Q: How does a small helical binder grip a surface that mixes acids, bases and exposed tyrosines? That is the problem posed by this site on an OmpR/PhoB-type domain-containing protein.

The target is: MAVVMDETTTSLVFARWTLHGDGRLTGVEADIQLAPKEGHVLRLLLASGGALMTKDRLLELAWPRGEVADESLTRCIYSLRKHLRADKGFIKTIYGKGYRFTCPVRTGDQPRAVAHVCAVCGQASNVQS

The starting 76-residue minibinder is: SPDEERDARRAFLTLLGLIIRDIEEDLEAVRRAVRSGSSEETIRKLAGDLVNDVADKIQLVESRVKARARARAAAQ

In silico complex, binder last:
Amino acid sequence: MAVVMDETTTSLVFARWTLHGDGRLTGVEADIQLAPKEGHVLRLLLASGGALMTKDRLLELAWPRGEVADESLTRCIYSLRKHLRADKGFIKTIYGKGYRFTCPVRTGDQPRAVAHVCAVCGQASNVQS
Amino acid sequence: SPDEERDARRAFLTLLGLIIRDIEEDLEAVRRAVRSGSSEETIRKLAGDLVNDVADKIQLVESRVKARARARAAAQ
Repeated sequence: MAVVMDETTTSLVFARWTLHGDGRLTGVEADIQLAPKEGHVLRLLLASGGALMTKDRLLELAWPRGEVADESLTRCIYSLRKHLRADKGFIKTIYGKGYRFTCPVRTGDQPRAVAHVCAVCGQASNVQS
Repeated sequence: SPDEERDARRAFLTLLGLIIRDIEEDLEAVRRAVRSGSSEETIRKLAGDLVNDVADKIQLVESRVKARARARAAAQ
């Protein structure tokens, strides 16, 4: 019944990076095992569709059991940005509010399509029958 | 306690050191792009990364200060 797996096991692709269901983050010459909370936070950002993810919302979703200082989240974001290196700008900090993920995201099981990049917004588009 | 405050101050200074290093790397990337004649789009991206990284670091520092204030309040 693998065809009904939930999104927590689905690979997510953004630019030349892949976040795997087991928390591995791979890219060009990069193969990083994320800490569990790092992987969870990144997955939440990737799944947000570019929406603002507030600090409180991220804390609720990634740390549902307990009282955790905001620093746990900011340290997670710090680490994720370090892993992304030149692509750290994909995680945009909205000061005082939270974060947005600025790169288009797709699931790893979608057919790869040749994209026509919109010069105005930079979003990829594709044409399939 | 005096020991807890000393440890917290030391941790804060360490955090500031990491922040300074990250910002220096961002600034150097912008300098390199300007010197090498990179496109306006590339320079704008790198400058934007610098600005966003500073915003991220300010939030990190603020969250550390907030956590300490919360801990002191809980000890009363």

A: It has to balance charge pairing, hydrogen bonding and packing. At the start, its second helix makes most of the contacts, while the first adds salt bridges to target K82 and K88. All structures and outcomes here are computed, with no experiment behind them.

Q: With that binder as the reference, what do the mutations L18->E and K45->F do?

A: They are predicted to be very harmful, leaving no reliable placement on the target. Binder L18 grazes target Y78, and binder K45 hydrogen-bonds to the target's A86 backbone. Phenylalanine's side chain cannot make that bond, and glutamate puts charge at a nonpolar position, so either could be responsible.

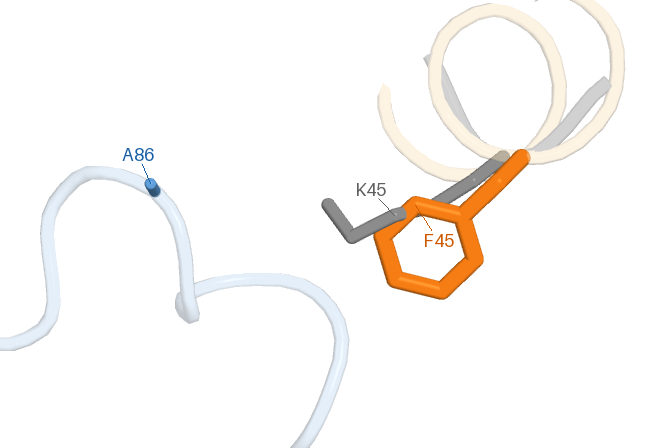
K45->F near target A86, overlaid on the reference pose, with the old side chain gray, the new one orange and the target blue. Only one of the repeated predictions is pictured each time, with dashes for its possible hydrogen bonds; the text goes by what most predictions agree on, which may be fewer bonds.

Q: What about D56->S with I58->Q, in helix 2?

A: This pair is also predicted to be severely harmful. Binder D56 forms a salt bridge with target R81 and a hydrogen bond with target T93, while binder I58 rests against target Y95. The candidate has no convincing bound arrangement, perhaps because it gives up both a charge and a hydrophobic contact.

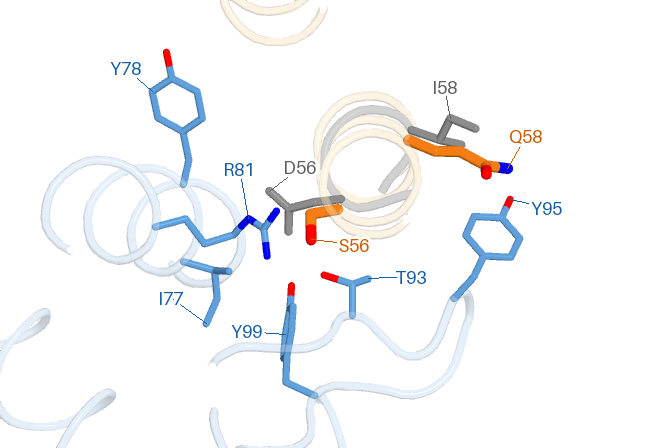
D56->S and I58->Q, overlaid on the reference pose, with target R81, T93 and Y95.

Q: And N52->D with Q59->T?

A: Very harmful, the prediction says, with docking left uncertain. Binder N52 hydrogen-bonds to the target's T93 backbone, and binder Q59 to the target's G96 backbone and Y99. Aspartate lacks the amide's hydrogen-bond donor and threonine has less reach, which may undo those bonds.

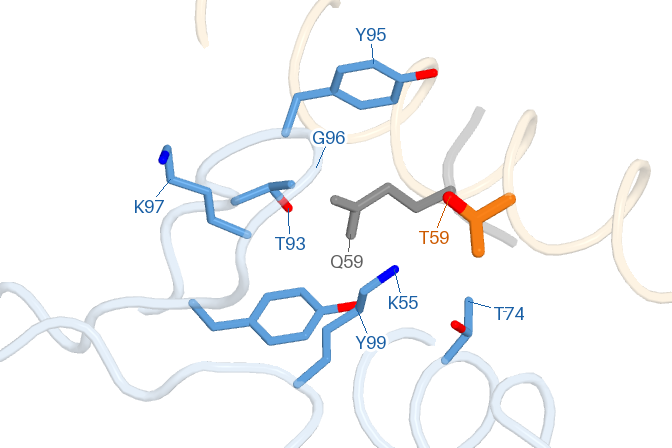
Q59->T among target T93, Y95, G96 and Y99.

Q: How does A55->I fare?

A: It is predicted to be helpful and becomes the reference. Alanine touches target T93, whereas isoleucine also reaches target Y95, plausibly covering that patch better. Its neighbours adjust: binder D56 now lies against target T93, while binder I58 and Q59 lose their packing against target Y95.

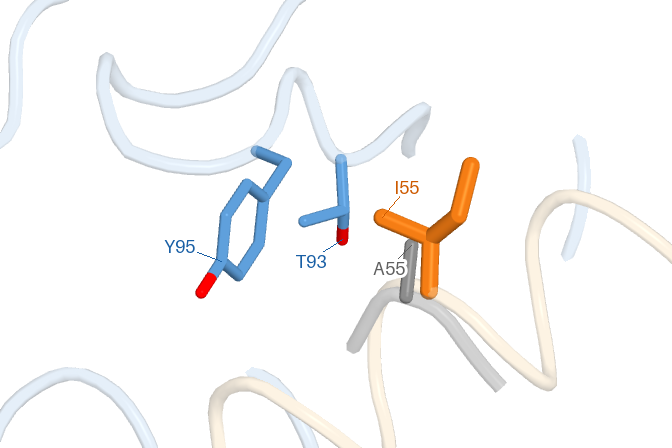
A55->I beside target T93 and Y95.

Q: What happens on adding A11->S and D49->N?

A: The predicted effect is very harmful, and no dependable complex emerges. Binder A11 has no lasting target contact, and binder D49 only brushes target A86 and G89, so the contacts do not explain it.

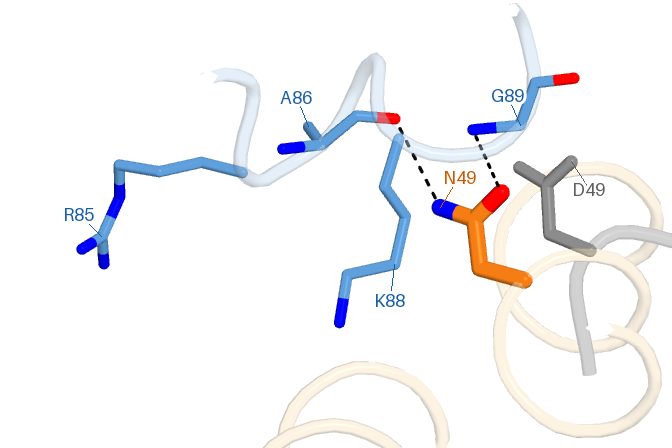
D49->N near target A86, K88 and G89.

Q: Suppose the candidate carries V51->S and R64->H?

A: That is predicted to be harmful. Binder position 51 makes no steady target contact either way. Histidine avoids the arginine's closeness to positive target R75, but trades a salt bridge with target E71 for a hydrogen bond. Helix 1 gains contacts, yet binder N52 and D53 lose their bonds to target R81, and the losses may outweigh the gains.

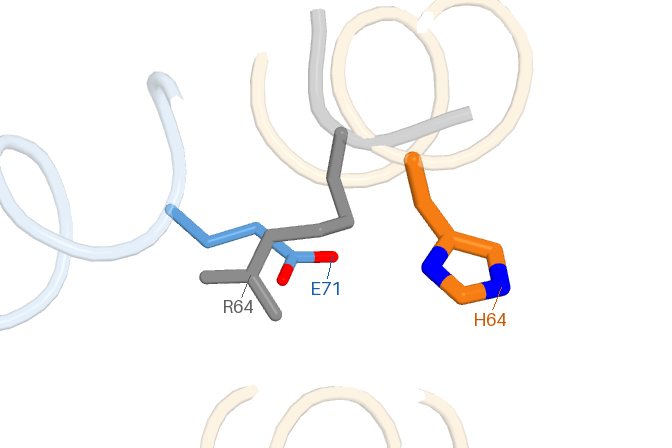
R64->H beside target E71, with the old binder overlaid on the new pose.

Q: What does D22->S do alone?

A: It is predicted to be very harmful, with no trustworthy docking. Binder D22, in helix 1, pairs with target K82. Neutral serine cannot replace that salt bridge, which suggests that this reference depends on the charge.

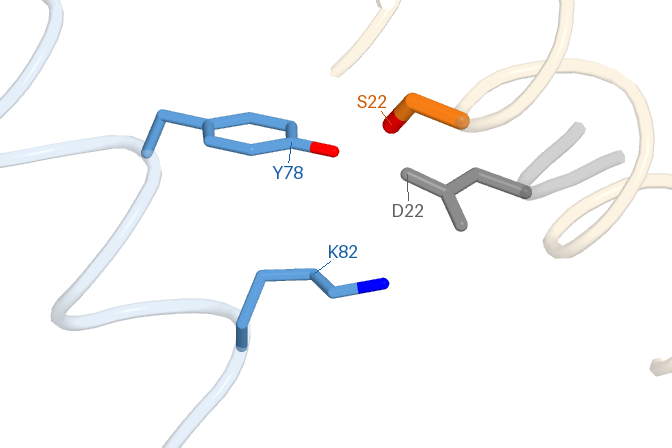
D22->S with target Y78 and K82.

Q: And S63->K?

A: Lysine here is predicted to be severely harmful. Binder S63 sits against target E71 and T74, hydrogen-bonding to the latter. Despite the acids nearby, the candidate finds no clear placement, possibly because a long side chain does not fit.

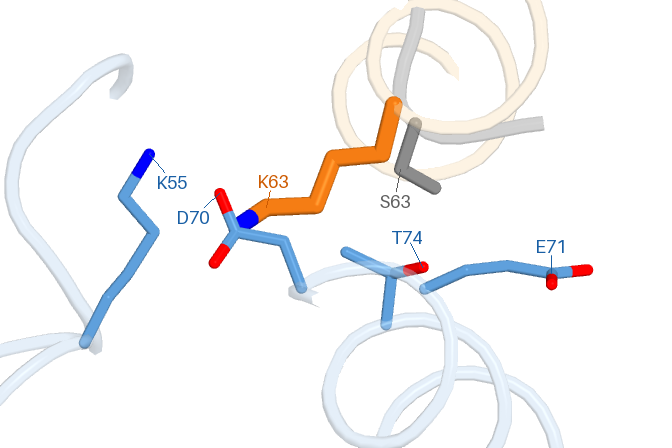
S63->K, overlaid on the reference pose, with target D70, E71 and T74.

Q: How about D7->A with A11->S?

A: Together they are predicted to be helpful, and both join I55 in the reference. Neither helix 1 position steadily touches the target before or after, so contacts offer no explanation. Alanine favors helices more than aspartate does, but neither mutation can be credited separately.

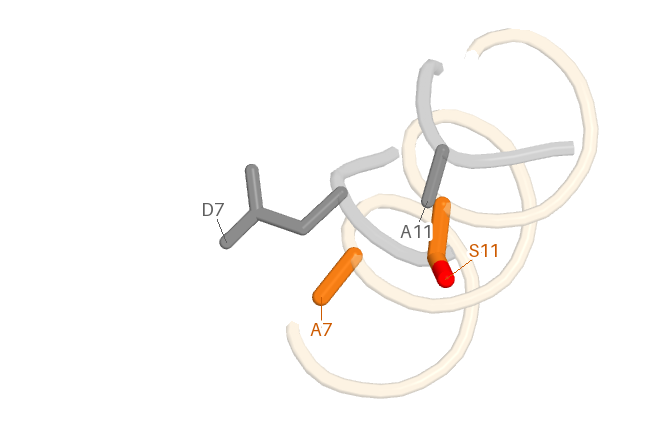
D7->A and A11->S, with no target residue close enough to draw.

Q: From there, what do I19->L and D49->N give?

A: A candidate whose mutations are predicted to be very harmful and whose docking is unresolved. Binder I19 has no persistent target contact, and binder D49 merely skims target R81, A86 and G89. The cause is not evident from these contacts.

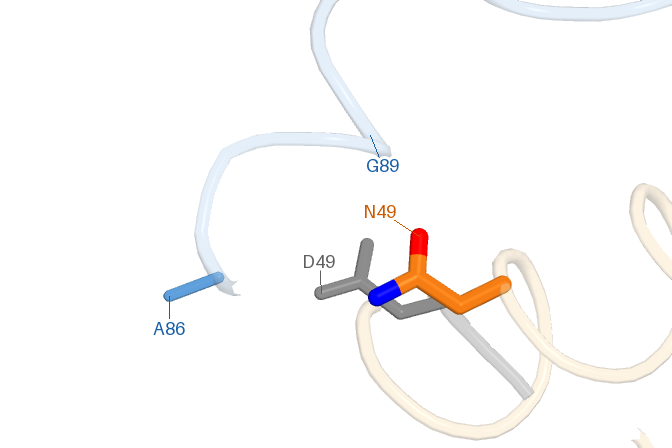
D49->N beside target A86 and G89.

Q: What of K45->E with Q59->I?

A: These too are predicted to be strongly harmful, leaving no reliable complex. Binder K45 hydrogen-bonds to the target's A86 backbone, and binder Q59 to the target's G96 backbone and Y99. Neither new side chain normally donates a hydrogen bond, which may matter, as may the charge reversal.

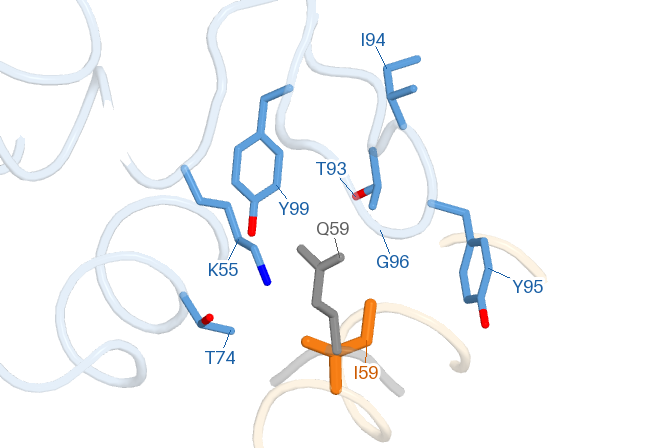
Q59->I among target T93, Y95, G96 and Y99.

Q: And D49->N by itself?

A: Even alone it is predicted to be very harmful, so it could account for both earlier pairs that contain it. The aspartate's glancing contacts with target R81, A86 and G89 hardly explain why docking becomes uncertain. Longer-range attraction to nearby basic residues may matter in this reference.

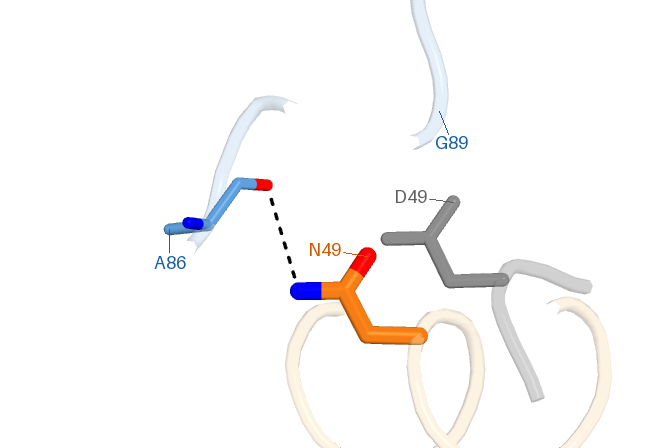
D49->N with target A86 and G89.

Q: What if D22->S comes with K57->A?

A: The combination is predicted to be helpful, and both mutations enter the reference. Binder position 22 gives up its bonds to target Y78 and K82, and only grazes target Y78 and K88. Binder K57 lies against target Y78 and near positive target R81, whereas alanine has no steady contact. Binder S11 gains hydrogen bonds to target E71 and R75, while binder N52 and D53 lose bonds to target R81.

Relieving repulsion may make the acid dispensable. However, K57->A is never examined alone, and binder positions 7 and 11 also differ from the earlier D22->S candidate.

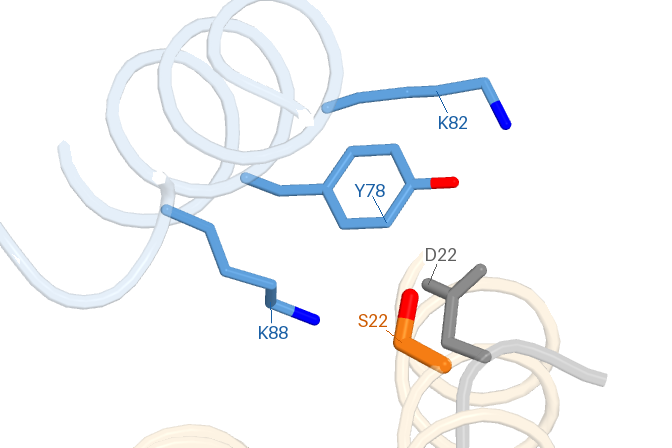
D22->S near target Y78, K82 and K88.

Q: How does this reference respond to D56->S and Q59->I?

A: They are predicted to be harmless, with no real gain, and are not kept. Serine replaces the salt bridge to target R81 with a hydrogen bond. Isoleucine stays against target Y95 but loses the bond to the target's G96 backbone. Each appears earlier in a very harmful pair, so this reference may be more tolerant, though the pairings differ too.

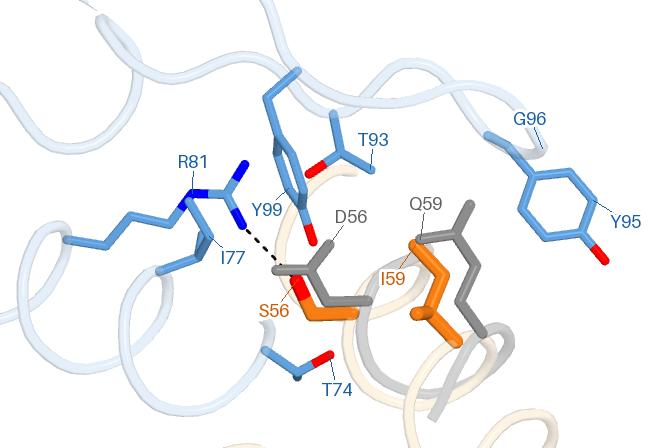
Q59->I and D56->S with target R81, T93, Y95 and G96.

Q: What about two aromatics, D49->W and Q59->F?

A: They are predicted to be harmful. Tryptophan keeps the contact with target K88 and adds target A86, while phenylalanine exchanges target Y95 and G96 for target K55, T93, G98 and Y99. Binder K45 loses its bond to target A86, and binder D53 its salt bridge to target K88. The added bulk may displace useful polar contacts.

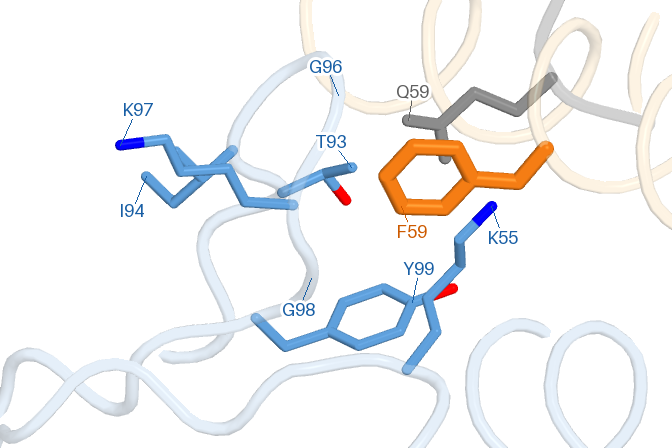
Q59->F among target K55, T93, G98 and Y99.

Q: And L18->V with L60->D?

A: Harmful, according to the prediction. Valine still meets target Y78, but binder L15 loses that ring as binder I19 gains it. Binder L60 rests against target E71, whereas aspartate only brushes target T74. Placing an acid near target E71 could be costly, as could the repacking.

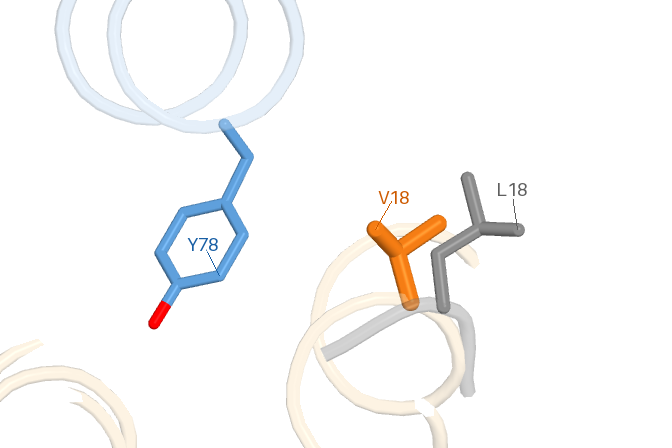
L18->V beside target Y78.

Q: What does L15->M do?

A: Methionine is predicted to be harmful. Binder L15 nestles among target E71, T74, R75 and Y78, and methionine retains only R75 and Y78. Binder S11 also loses its bond to target E71 and its backbone bond to target R75. Branched leucine probably seats helix 1 better.

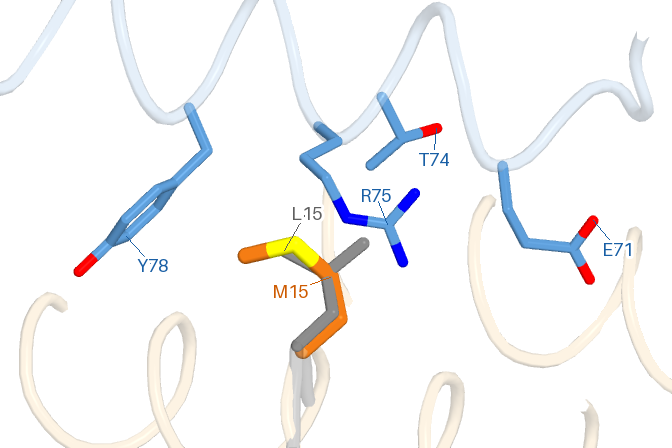
L15->M with target E71, T74, R75 and Y78.

Q: How does D49->N fare on the present reference?

A: Here it is predicted to be harmless, though it is not carried forward. Both side chains lie against target K88, and asparagine adds a hydrogen bond to the target's G89 backbone. With binder S22 and A57 in place, this charge apparently is no longer needed.

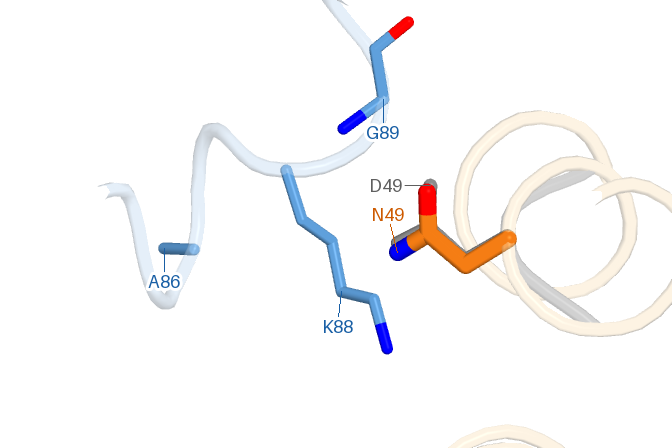
D49->N near target A86, K88 and G89.

Q: And the reversal, I55->A?

A: It is predicted to be harmless, changing little, and the reference keeps isoleucine. Alanine now touches both target T93 and Y95, just as isoleucine does, which may be why the extra bulk no longer matters.

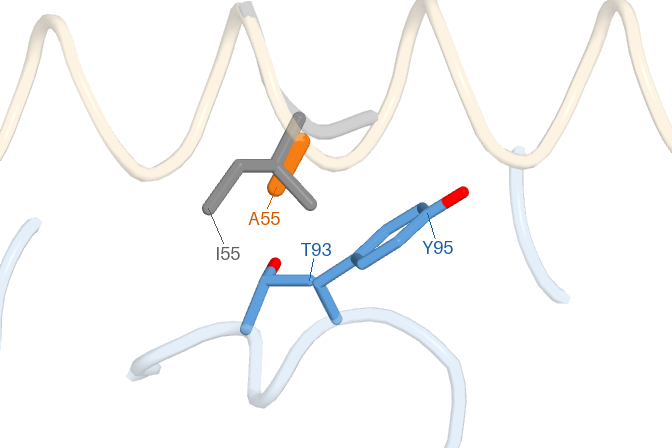
I55->A beside target T93 and Y95.

Q: Which design comes out best overall?

A: The one carrying D7->A, A11->S, D22->S, A55->I and K57->A. Its interface is confidently modelled and predicted to be far better than the starting one.

Its sequence is: SPDEERAARRSFLTLLGLIIRSIEEDLEAVRRAVRSGSSEETIRKLAGDLVNDVIDAIQLVESRVKARARARAAAQ

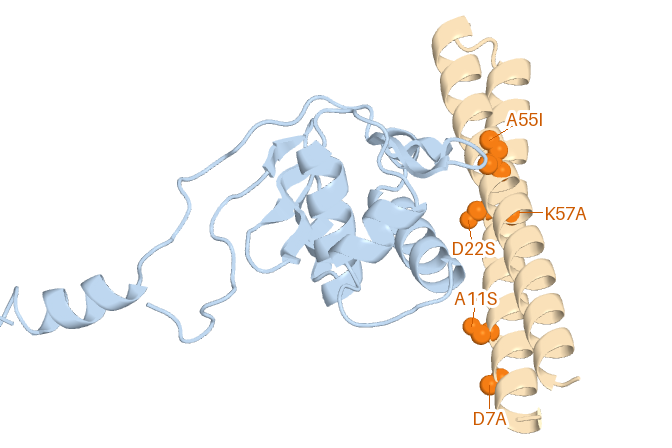
The whole final complex, with the target pale blue, the binder pale orange and the mutated side chains as orange spheres.

Q: So what does this target want from a binder?

A: The predictions favor both helices engaging it. On helix 1, they favor leucine at binder position 15 against target E71, T74, R75 and Y78, flanked by a small hydrogen-bonding S11 and a nonpolar L18. On helix 2, binder I55, I58, Q59 and E62 cover target Y95, while binder K45, N52 and Q59 hydrogen-bond to the target's backbone. Acids meet the bases, with binder D26 and D53 facing target K88, and binder D56 facing target R81.

The predictions also favor small, neutral residues at binder positions 22 and 57 together, after which modest changes at 49, 55, 56 and 59 are tolerated. They disfavor methionine at 15 and lysine at 63. From paired mutations only, they also caution against an acid at 60, large aromatics at 49 and 59, and replacing binder K45 or R64. Above all, they favor judging each charge in context, since an acid that seems essential in one design can be dispensable in a close relative.